Scientist: The target is a stretch of PksJ, a bacterial polyketide synthase, and the binder is a nanobody.

Target: MDKEQLINYMKMTLAEIIGCDADDIDENTSFFKLGITSVQALKVINKMRKKLNVEINPAAIFQYKCISDLAAYFLTLI

Starting nanobody: QVQLQESGGGLVQAGGSLRLSCAASGNTRSIYYMGWYRQAPGKEREFVAGIYSSGSIFYADSVKGRFTISRDNAKNTVYLQMNSLKPEDTAVYYCAVWDVGDAPGAEDEDYWGQGTQVTVSS

Structure prediction before any mutation:
Amino acid sequence: MDKEQLINYMKMTLAEIIGCDADDIDENTSFFKLGITSVQALKVINKMRKKLNVEINPAAIFQYKCISDLAAYFLTLI
Amino acid sequence: QVQLQESGGGLVQAGGSLRLSCAASGNTRSIYYMGWYRQAPGKEREFVAGIYSSGSIFYADSVKGRFTISRDNAKNTVYLQMNSLKPEDTAVYYCAVWDVGDAPGAEDEDYWGQGTQVTVSS
């Protein structure tokens, strides 16, 4: 799975959780500006650990503040 | 279904210690992750510490060196030993569990406790 595929999967996942169109999500917009709650962010982390079959630092969403940065982090784990 | 029971919160003076417990019951064969989160009034819930079934442990930077997470697999219980407590640690502390479904293709579930209040006075 490459970075573009990860970003697209993360957009789809986040769109489902917050109830918007995945095409409206910019991967460089911060989770704060997207209005993501901490609980919603943890749901993203849990879905990604299942998709990638890896243990993910639960604090990653606080270190990597947008989809693009978080996807780059995930690539270091697979 | 997994049910979570938190305990150990209370009022303590700065520099003091508390030990939180969270016991998981119900269908617990597939508990993958157990963790602690906290929420101060008017703030978002934040990660504190987590432990995976593999034994991997993670801490938030703000508590590293002061808090210790541990797990008793026989009791399906996670503990948080909180030392050198500061007024900034005042929050409701929540236990969270990530369960891996037992059946092929089953959706994983995240479960949350009701929270236990920790108040650190100066």

Where is the site?

Colleague: It spans a helical surface of the target, including L42, K43, N46, R49 and K50, and a loop including E55 to A59. Numbering is sequential along each chain, not an antibody scheme. All structures and binding outcomes here are computed, not measured.

Scientist: Each trial alters the template, our best design so far. Does Y32→I + Y52→F favour or disfavour binding?

Colleague: It is predicted to disfavour it. The binder's Y32, in CDR1, rests against target R49, while Y52, in CDR2, lies against E55 and hydrogen-bonds to the I56 backbone. Phenylalanine cannot make that bond, but the variant has no reliable placement, and neither replacement can be singled out.

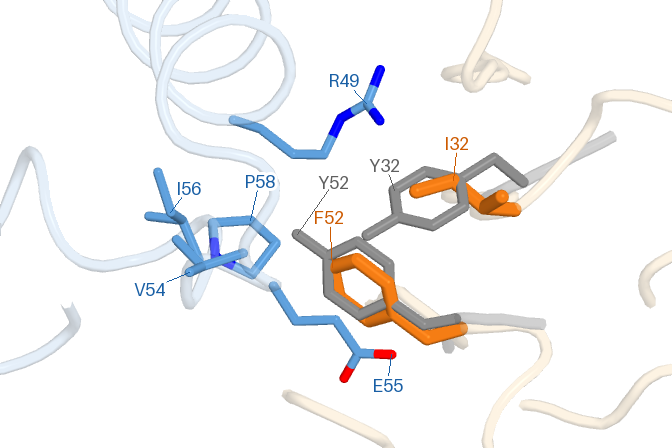
Y32→I + Y52→F near target R49, E55 and I56, with old side chains gray, new ones orange and target residues blue. Here and below, any dashes link polar atoms that lie close in one sampled model; a bond that most other predictions lack is treated as absent in the text.

Scientist: With Y52→K + F58→V, does the binder become less sticky?

Colleague: Yes, less sticky in the prediction. The binder's F58, also in CDR2, covers target N57 and P58. The pair removes aromatic rings facing the target loop, and no dependable pose emerges.

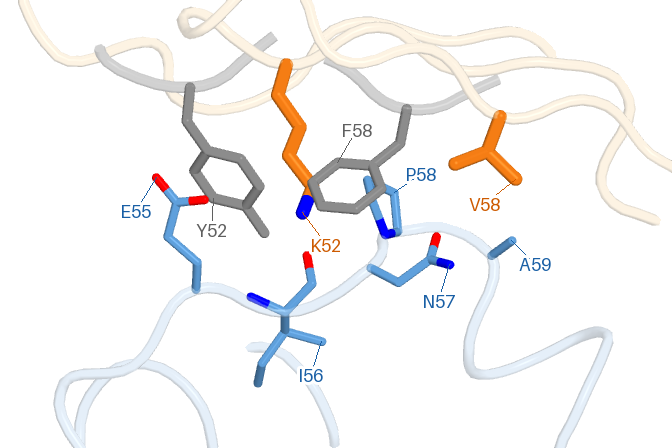
Y52→K + F58→V beside target E55, I56, N57 and P58.

Scientist: Does Y32→V alone bind more tightly than the template?

Colleague: Yes, it is predicted to bind more tightly. Valine only grazes target R49, but the binder's Y52 now reaches that arginine. The smaller side chain may leave room for this arrangement. V32 joins the template.

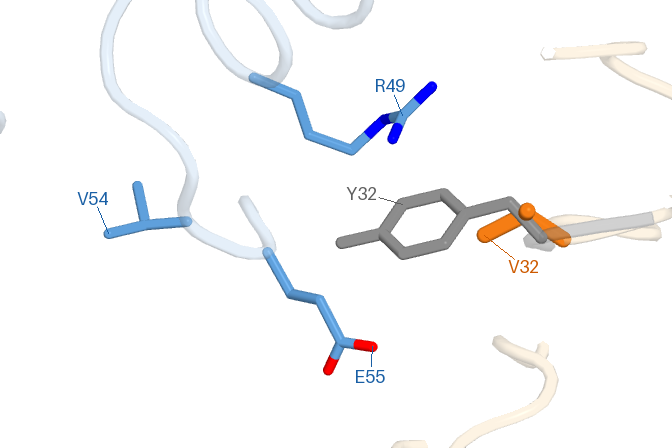
Y32→V near target R49 and E55.

Scientist: Is F58→V + A106→D worse at binding?

Colleague: Yes, far worse as modelled. In the template, the backbone of A106 in CDR3 hydrogen-bonds to target K50, and F58 covers N57 and P58. Aspartate might seem to suit a nearby lysine, but the variant's position is too uncertain to tell, or to divide the blame.

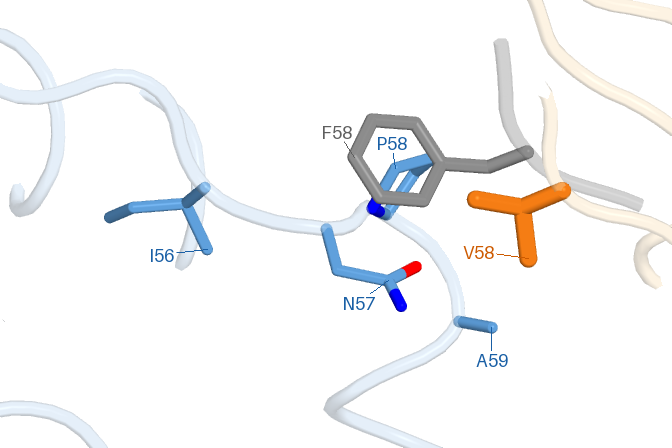
F58→V beside target N57 and P58.

Scientist: How does V32→I + S54→E affect binding?

Colleague: The prediction strongly disfavours it. V32 brushes target R49, and S54 in CDR2 hydrogen-bonds to target E55. Glutamate there could repel E55, though with paired replacements and no trustworthy pose, that remains an inference.

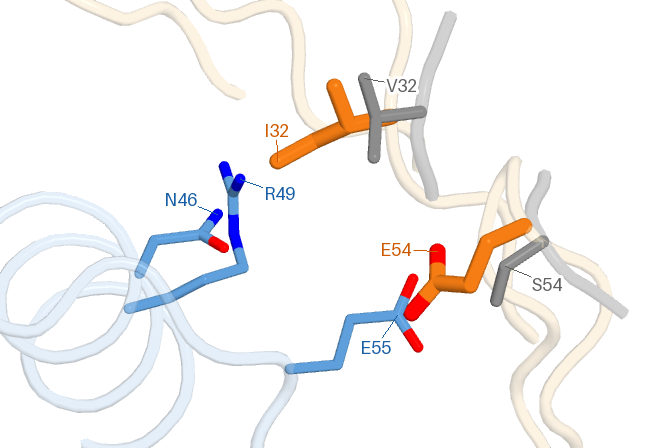
V32→I + S54→E, overlaid on the template's pose, near target R49 and E55.

Scientist: Does Y52→E make the binder less sticky?

Colleague: Yes, it is expected to be much less sticky, with no settled placement. Y52 lies against target R49, E55 and I56. Glutamate gives up the ring's broad surface and brings negative charge near E55.

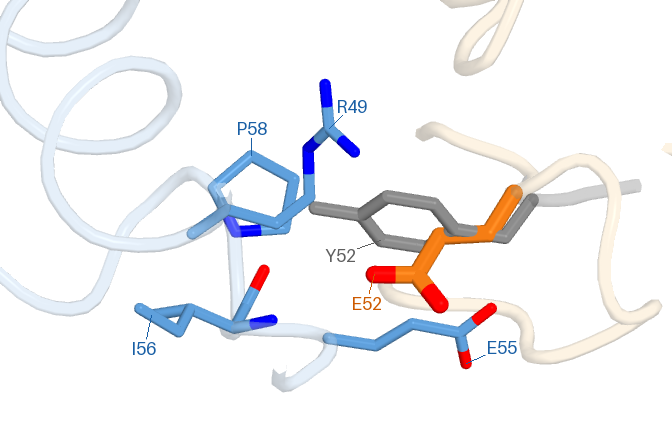
Y52→E, overlaid on the template's pose, among target R49, E55 and I56.

Scientist: Does Y52→L + W98→Y bind more tightly?

Colleague: No, far less tightly by prediction. W98 in CDR3 sits against target L42 and N46. Tyrosine shrinks that ring system, while leucine cannot supply Y52's bond to I56. The pose is unresolved, so their separate effects are unclear.

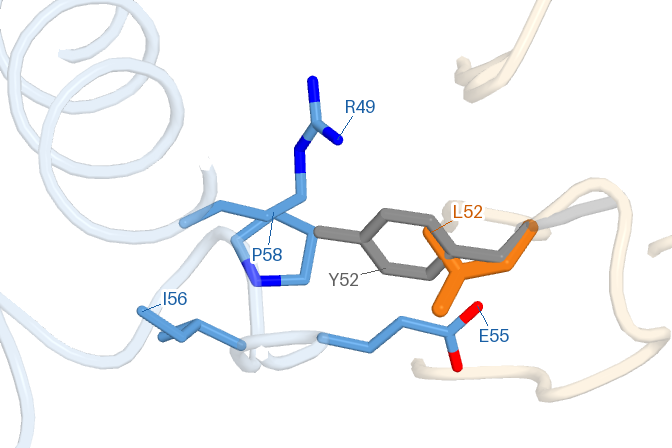
Y52→L, overlaid on the template's pose, near target R49, E55 and I56.

Scientist: Is Y52→F by itself worse than the template?

Colleague: Yes, it is computed to be far worse, and cannot be placed reliably. Only the hydroxyl is removed, which suggests that its hydrogen bond to the target's I56 backbone helps fix the binder in position.

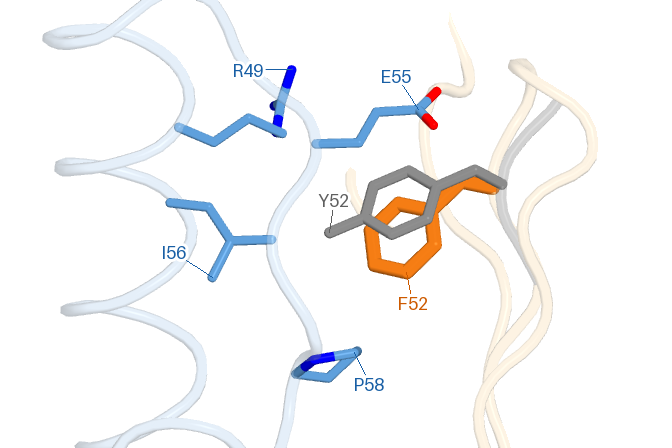
Y52→F, overlaid on the template's pose, beside target E55, I56 and P58.

Scientist: Does F58→M favour binding or disfavour it?

Colleague: It heavily disfavours predicted binding, leaving the pose uncertain. Methionine is hydrophobic but flexible. The target's N57 and P58 probably prefer a flat face, since proline stacks well against aromatic rings.

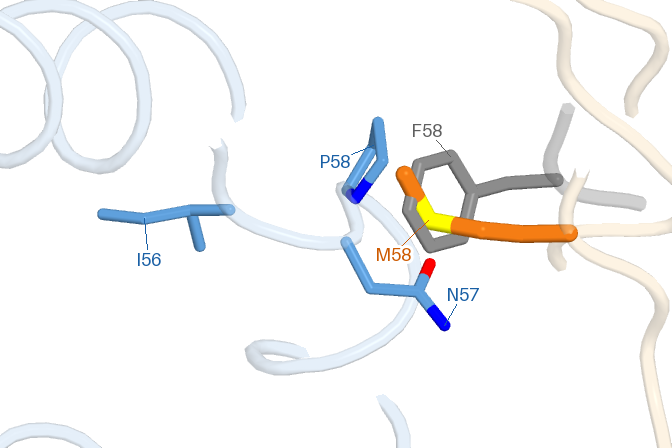
F58→M beside target I56, N57 and P58.

Scientist: With Y33→I, is the binder less sticky?

Colleague: Yes, far less in the model, and no convincing complex forms. Y33 in CDR1 also touches target P58. The shorter, branched isoleucine may be unable to reach and cover that proline.

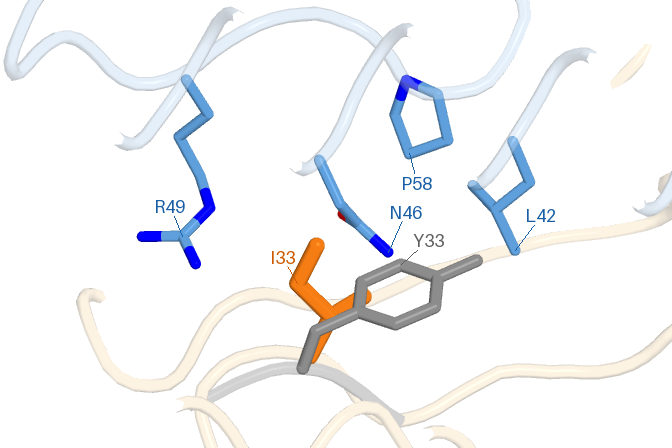
Y33→I near target L42 and P58.

Scientist: Would Y52→I bind more tightly?

Colleague: No, the prediction is much weaker binding, without a credible pose. Isoleucine is nonpolar, with neither the ring that lies along target R49 and E55 nor a hydroxyl for the I56 backbone.

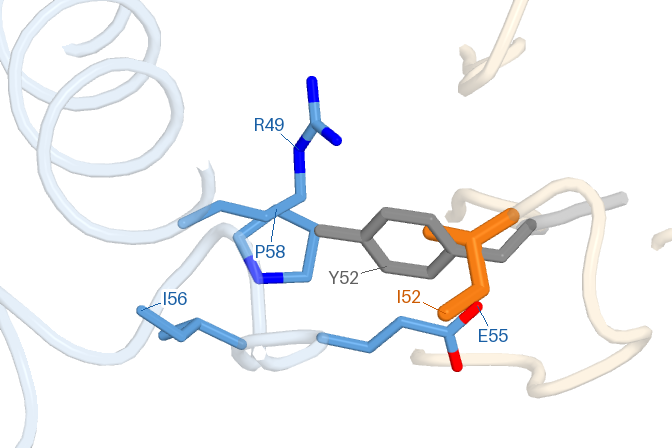
Y52→I, overlaid on the template's pose, among target R49, E55 and I56.

Scientist: Is Y52→L alone a worse binder?

Colleague: Yes, far worse in the prediction, and again its placement is doubtful. Leucine cannot bond to target I56 either, and it causes a large drop without any change at W98. Hydrophobic bulk seems insufficient here.

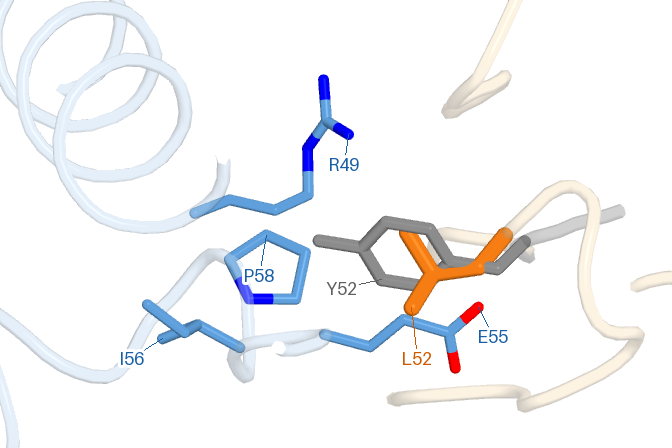
Y52→L, overlaid on the template's pose, beside target E55, I56 and P58.

Scientist: What does S54→K + D110→E do to binding?

Colleague: It is predicted to favour binding strongly. K54 lies against target E55, and a backbone hydrogen bond replaces serine's bond. The opposite charges may help, although no salt bridge appears there. E110 in CDR3 keeps aspartate's salt bridge to target K43.

Elsewhere, the binder's Y33 reaches L42, Y52 reaches P58, and S56 adds a backbone bond to E55. The credit cannot be split, and both replacements enter the template.

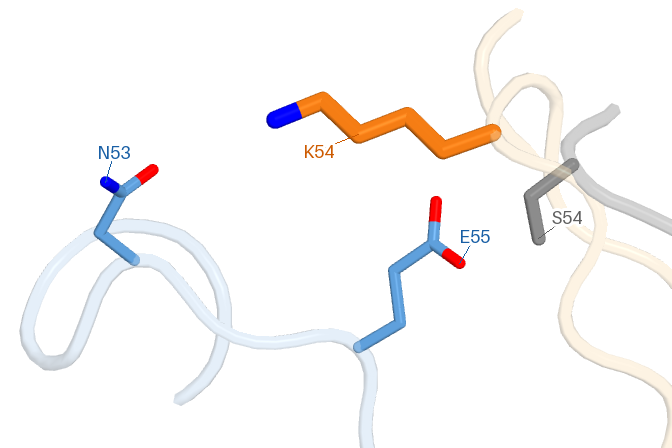
S54→K near target N53 and E55.

Scientist: On that template, does V32→I make the binder less sticky?

Colleague: Yes, it is modelled as less sticky. Both valine and isoleucine lean on target R49, but D108 in CDR3 loses its hydrogen bond to target N46. As with tyrosine, the extra bulk may disturb the neighbouring fit.

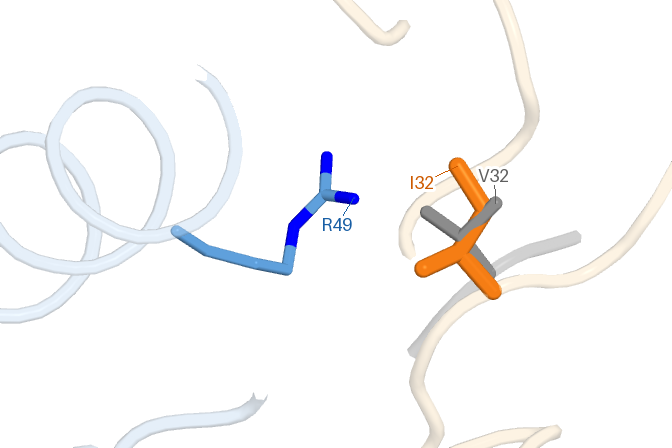
V32→I beside target R49.

Scientist: Does W98→I bind more tightly than the template?

Colleague: Yes, tighter binding is predicted. Isoleucine keeps contact with target L42 and N46. The binder's E110 gains contact with L42 and framework R45 with S38, while framework Y37 leaves L42 and A106 loses its bond to K50. A compact hydrophobic group may seat better against the helix. I98 is carried forward.

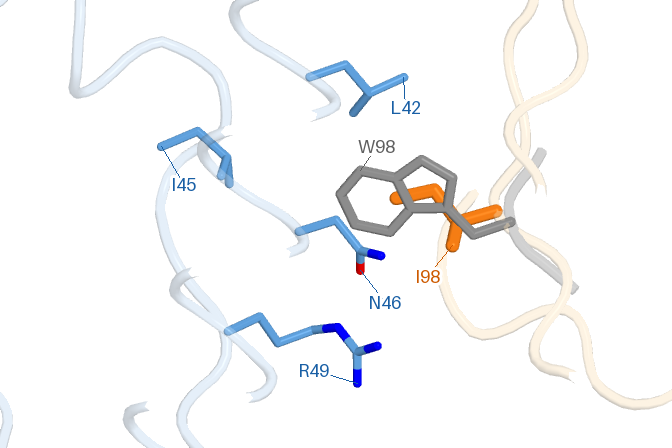
W98→I against target L42, I45 and N46.

Scientist: Is K54→N worse at binding?

Colleague: Yes, far worse as computed. Asparagine still touches target E55, but the backbone bond goes, as do the hydrogen bonds from the binder's S56 to E55. V32 gains contact with R49, evidently too little to compensate. Lysine's length or charge may hold this part of CDR2 in place.

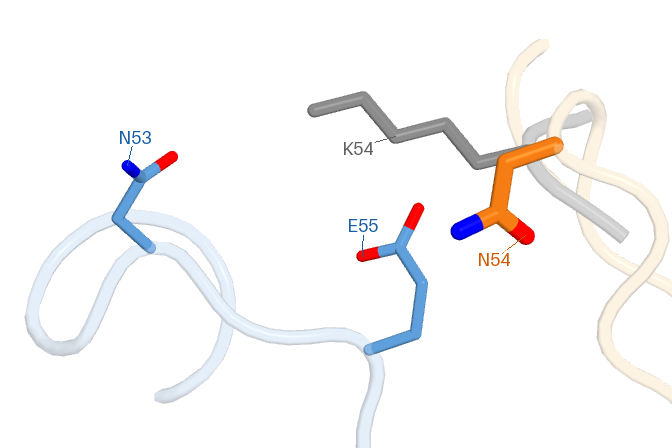
K54→N near target N53 and E55.

Scientist: Does Y33→R favour or disfavour binding?

Colleague: It is expected to disfavour it sharply, and the pose becomes unreliable. Y33 now spans target L42 and P58. Those nonpolar side chains probably suit a ring better than a flexible, charged arginine.

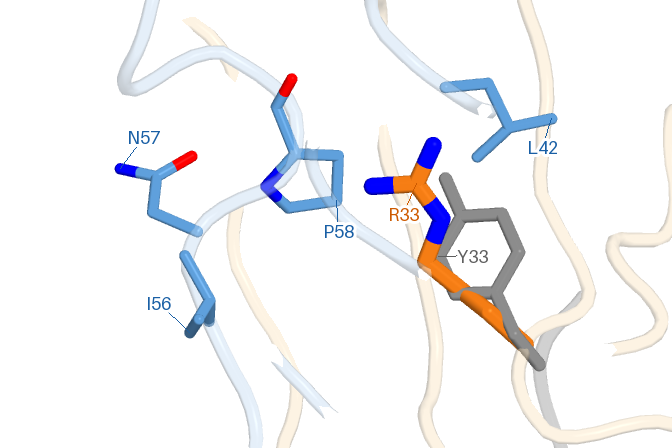
Y33→R, overlaid on the template's pose, near target L42 and P58.

Scientist: With F58→H + I98→S, does the binder become less sticky?

Colleague: Yes, much less, the prediction says. Histidine keeps target N57 and P58 but loses I56. Serine hydrogen-bonds to N46 but gives up L42. The binder's A106 and E110 gain bonds to K50 and N46, while K54 and S56 lose their backbone bonds to E55. The new polar contacts apparently cannot repay these losses, though neither replacement is isolated.

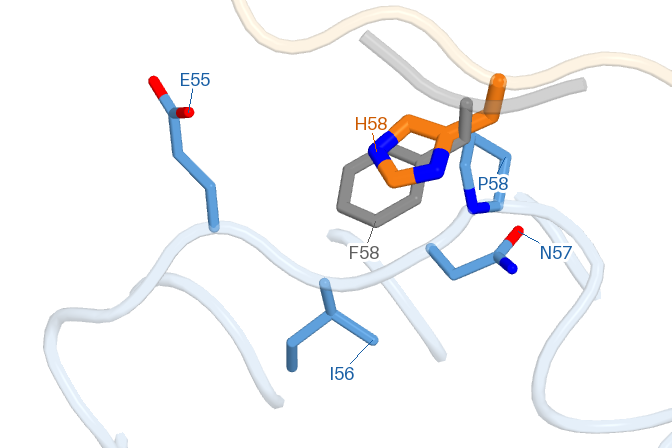
F58→H beside target I56, N57 and P58.

Scientist: Does F58→W bind more tightly?

Colleague: No, about as tightly in the model. Tryptophan retains target I56, N57 and P58 and also reaches E55. A large aromatic face seems sufficient, and the template keeps F58.

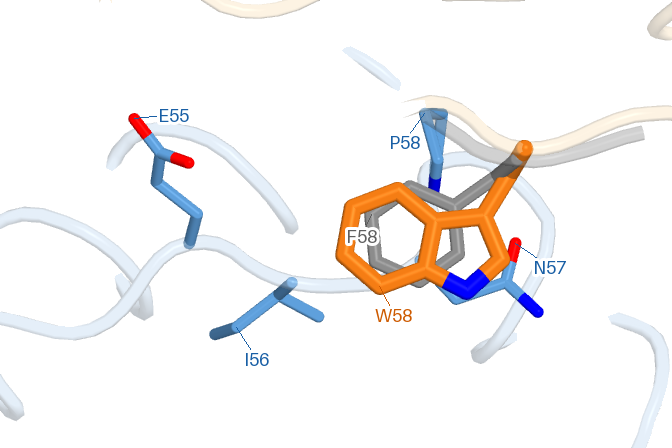
F58→W beside target E55, I56, N57 and P58.

Scientist: Which design is best overall?

Colleague: The one with Y32→V + S54→K + W98→I + D110→E. It is predicted to bind far better than the start, with a confidently modelled interface.

Final nanobody: QVQLQESGGGLVQAGGSLRLSCAASGNTRSIVYMGWYRQAPGKEREFVAGIYSKGSIFYADSVKGRFTISRDNAKNTVYLQMNSLKPEDTAVYYCAVIDVGDAPGAEDEEYWGQGTQVTVSS

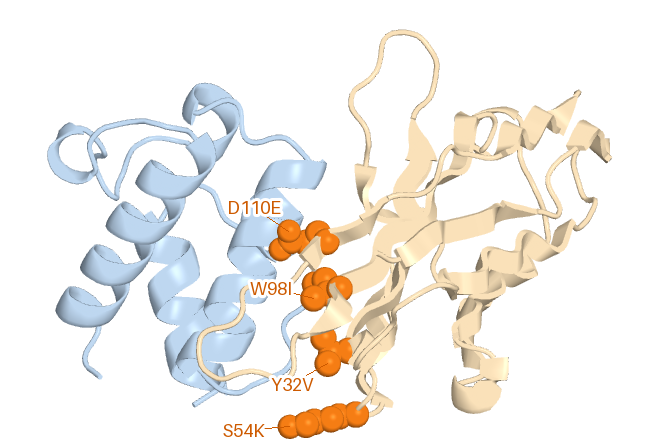
The final complex, with the target pale blue, the binder pale orange and side chains that differ from the start as orange spheres.

Scientist: So what does this target want from a binder?

Colleague: Along the target loop, the predictions favour aromatic faces around P58: binder Y33, Y52, and phenylalanine or tryptophan at 58. Framework F47 also contacts that proline, though it is untested. Y52 appears to need its hydroxyl for the I56 backbone, and K54, alongside S56, suits target E55.

On the helical surface, they favour a small valine at binder position 32 and a compact, hydrophobic isoleucine at 98, against target L42 and N46. The modelled interface also pairs acidic D108 and E110 with the target's basic R49, K50 and K43, while framework R45 and W112 meet S38, V39 and L42.

They argue against replacing Y52, losing the rings at 33 or 58, enlarging V32, or putting asparagine at 54. Glutamate at 54 and serine at 98 also look unfavourable, but each appears only alongside another replacement.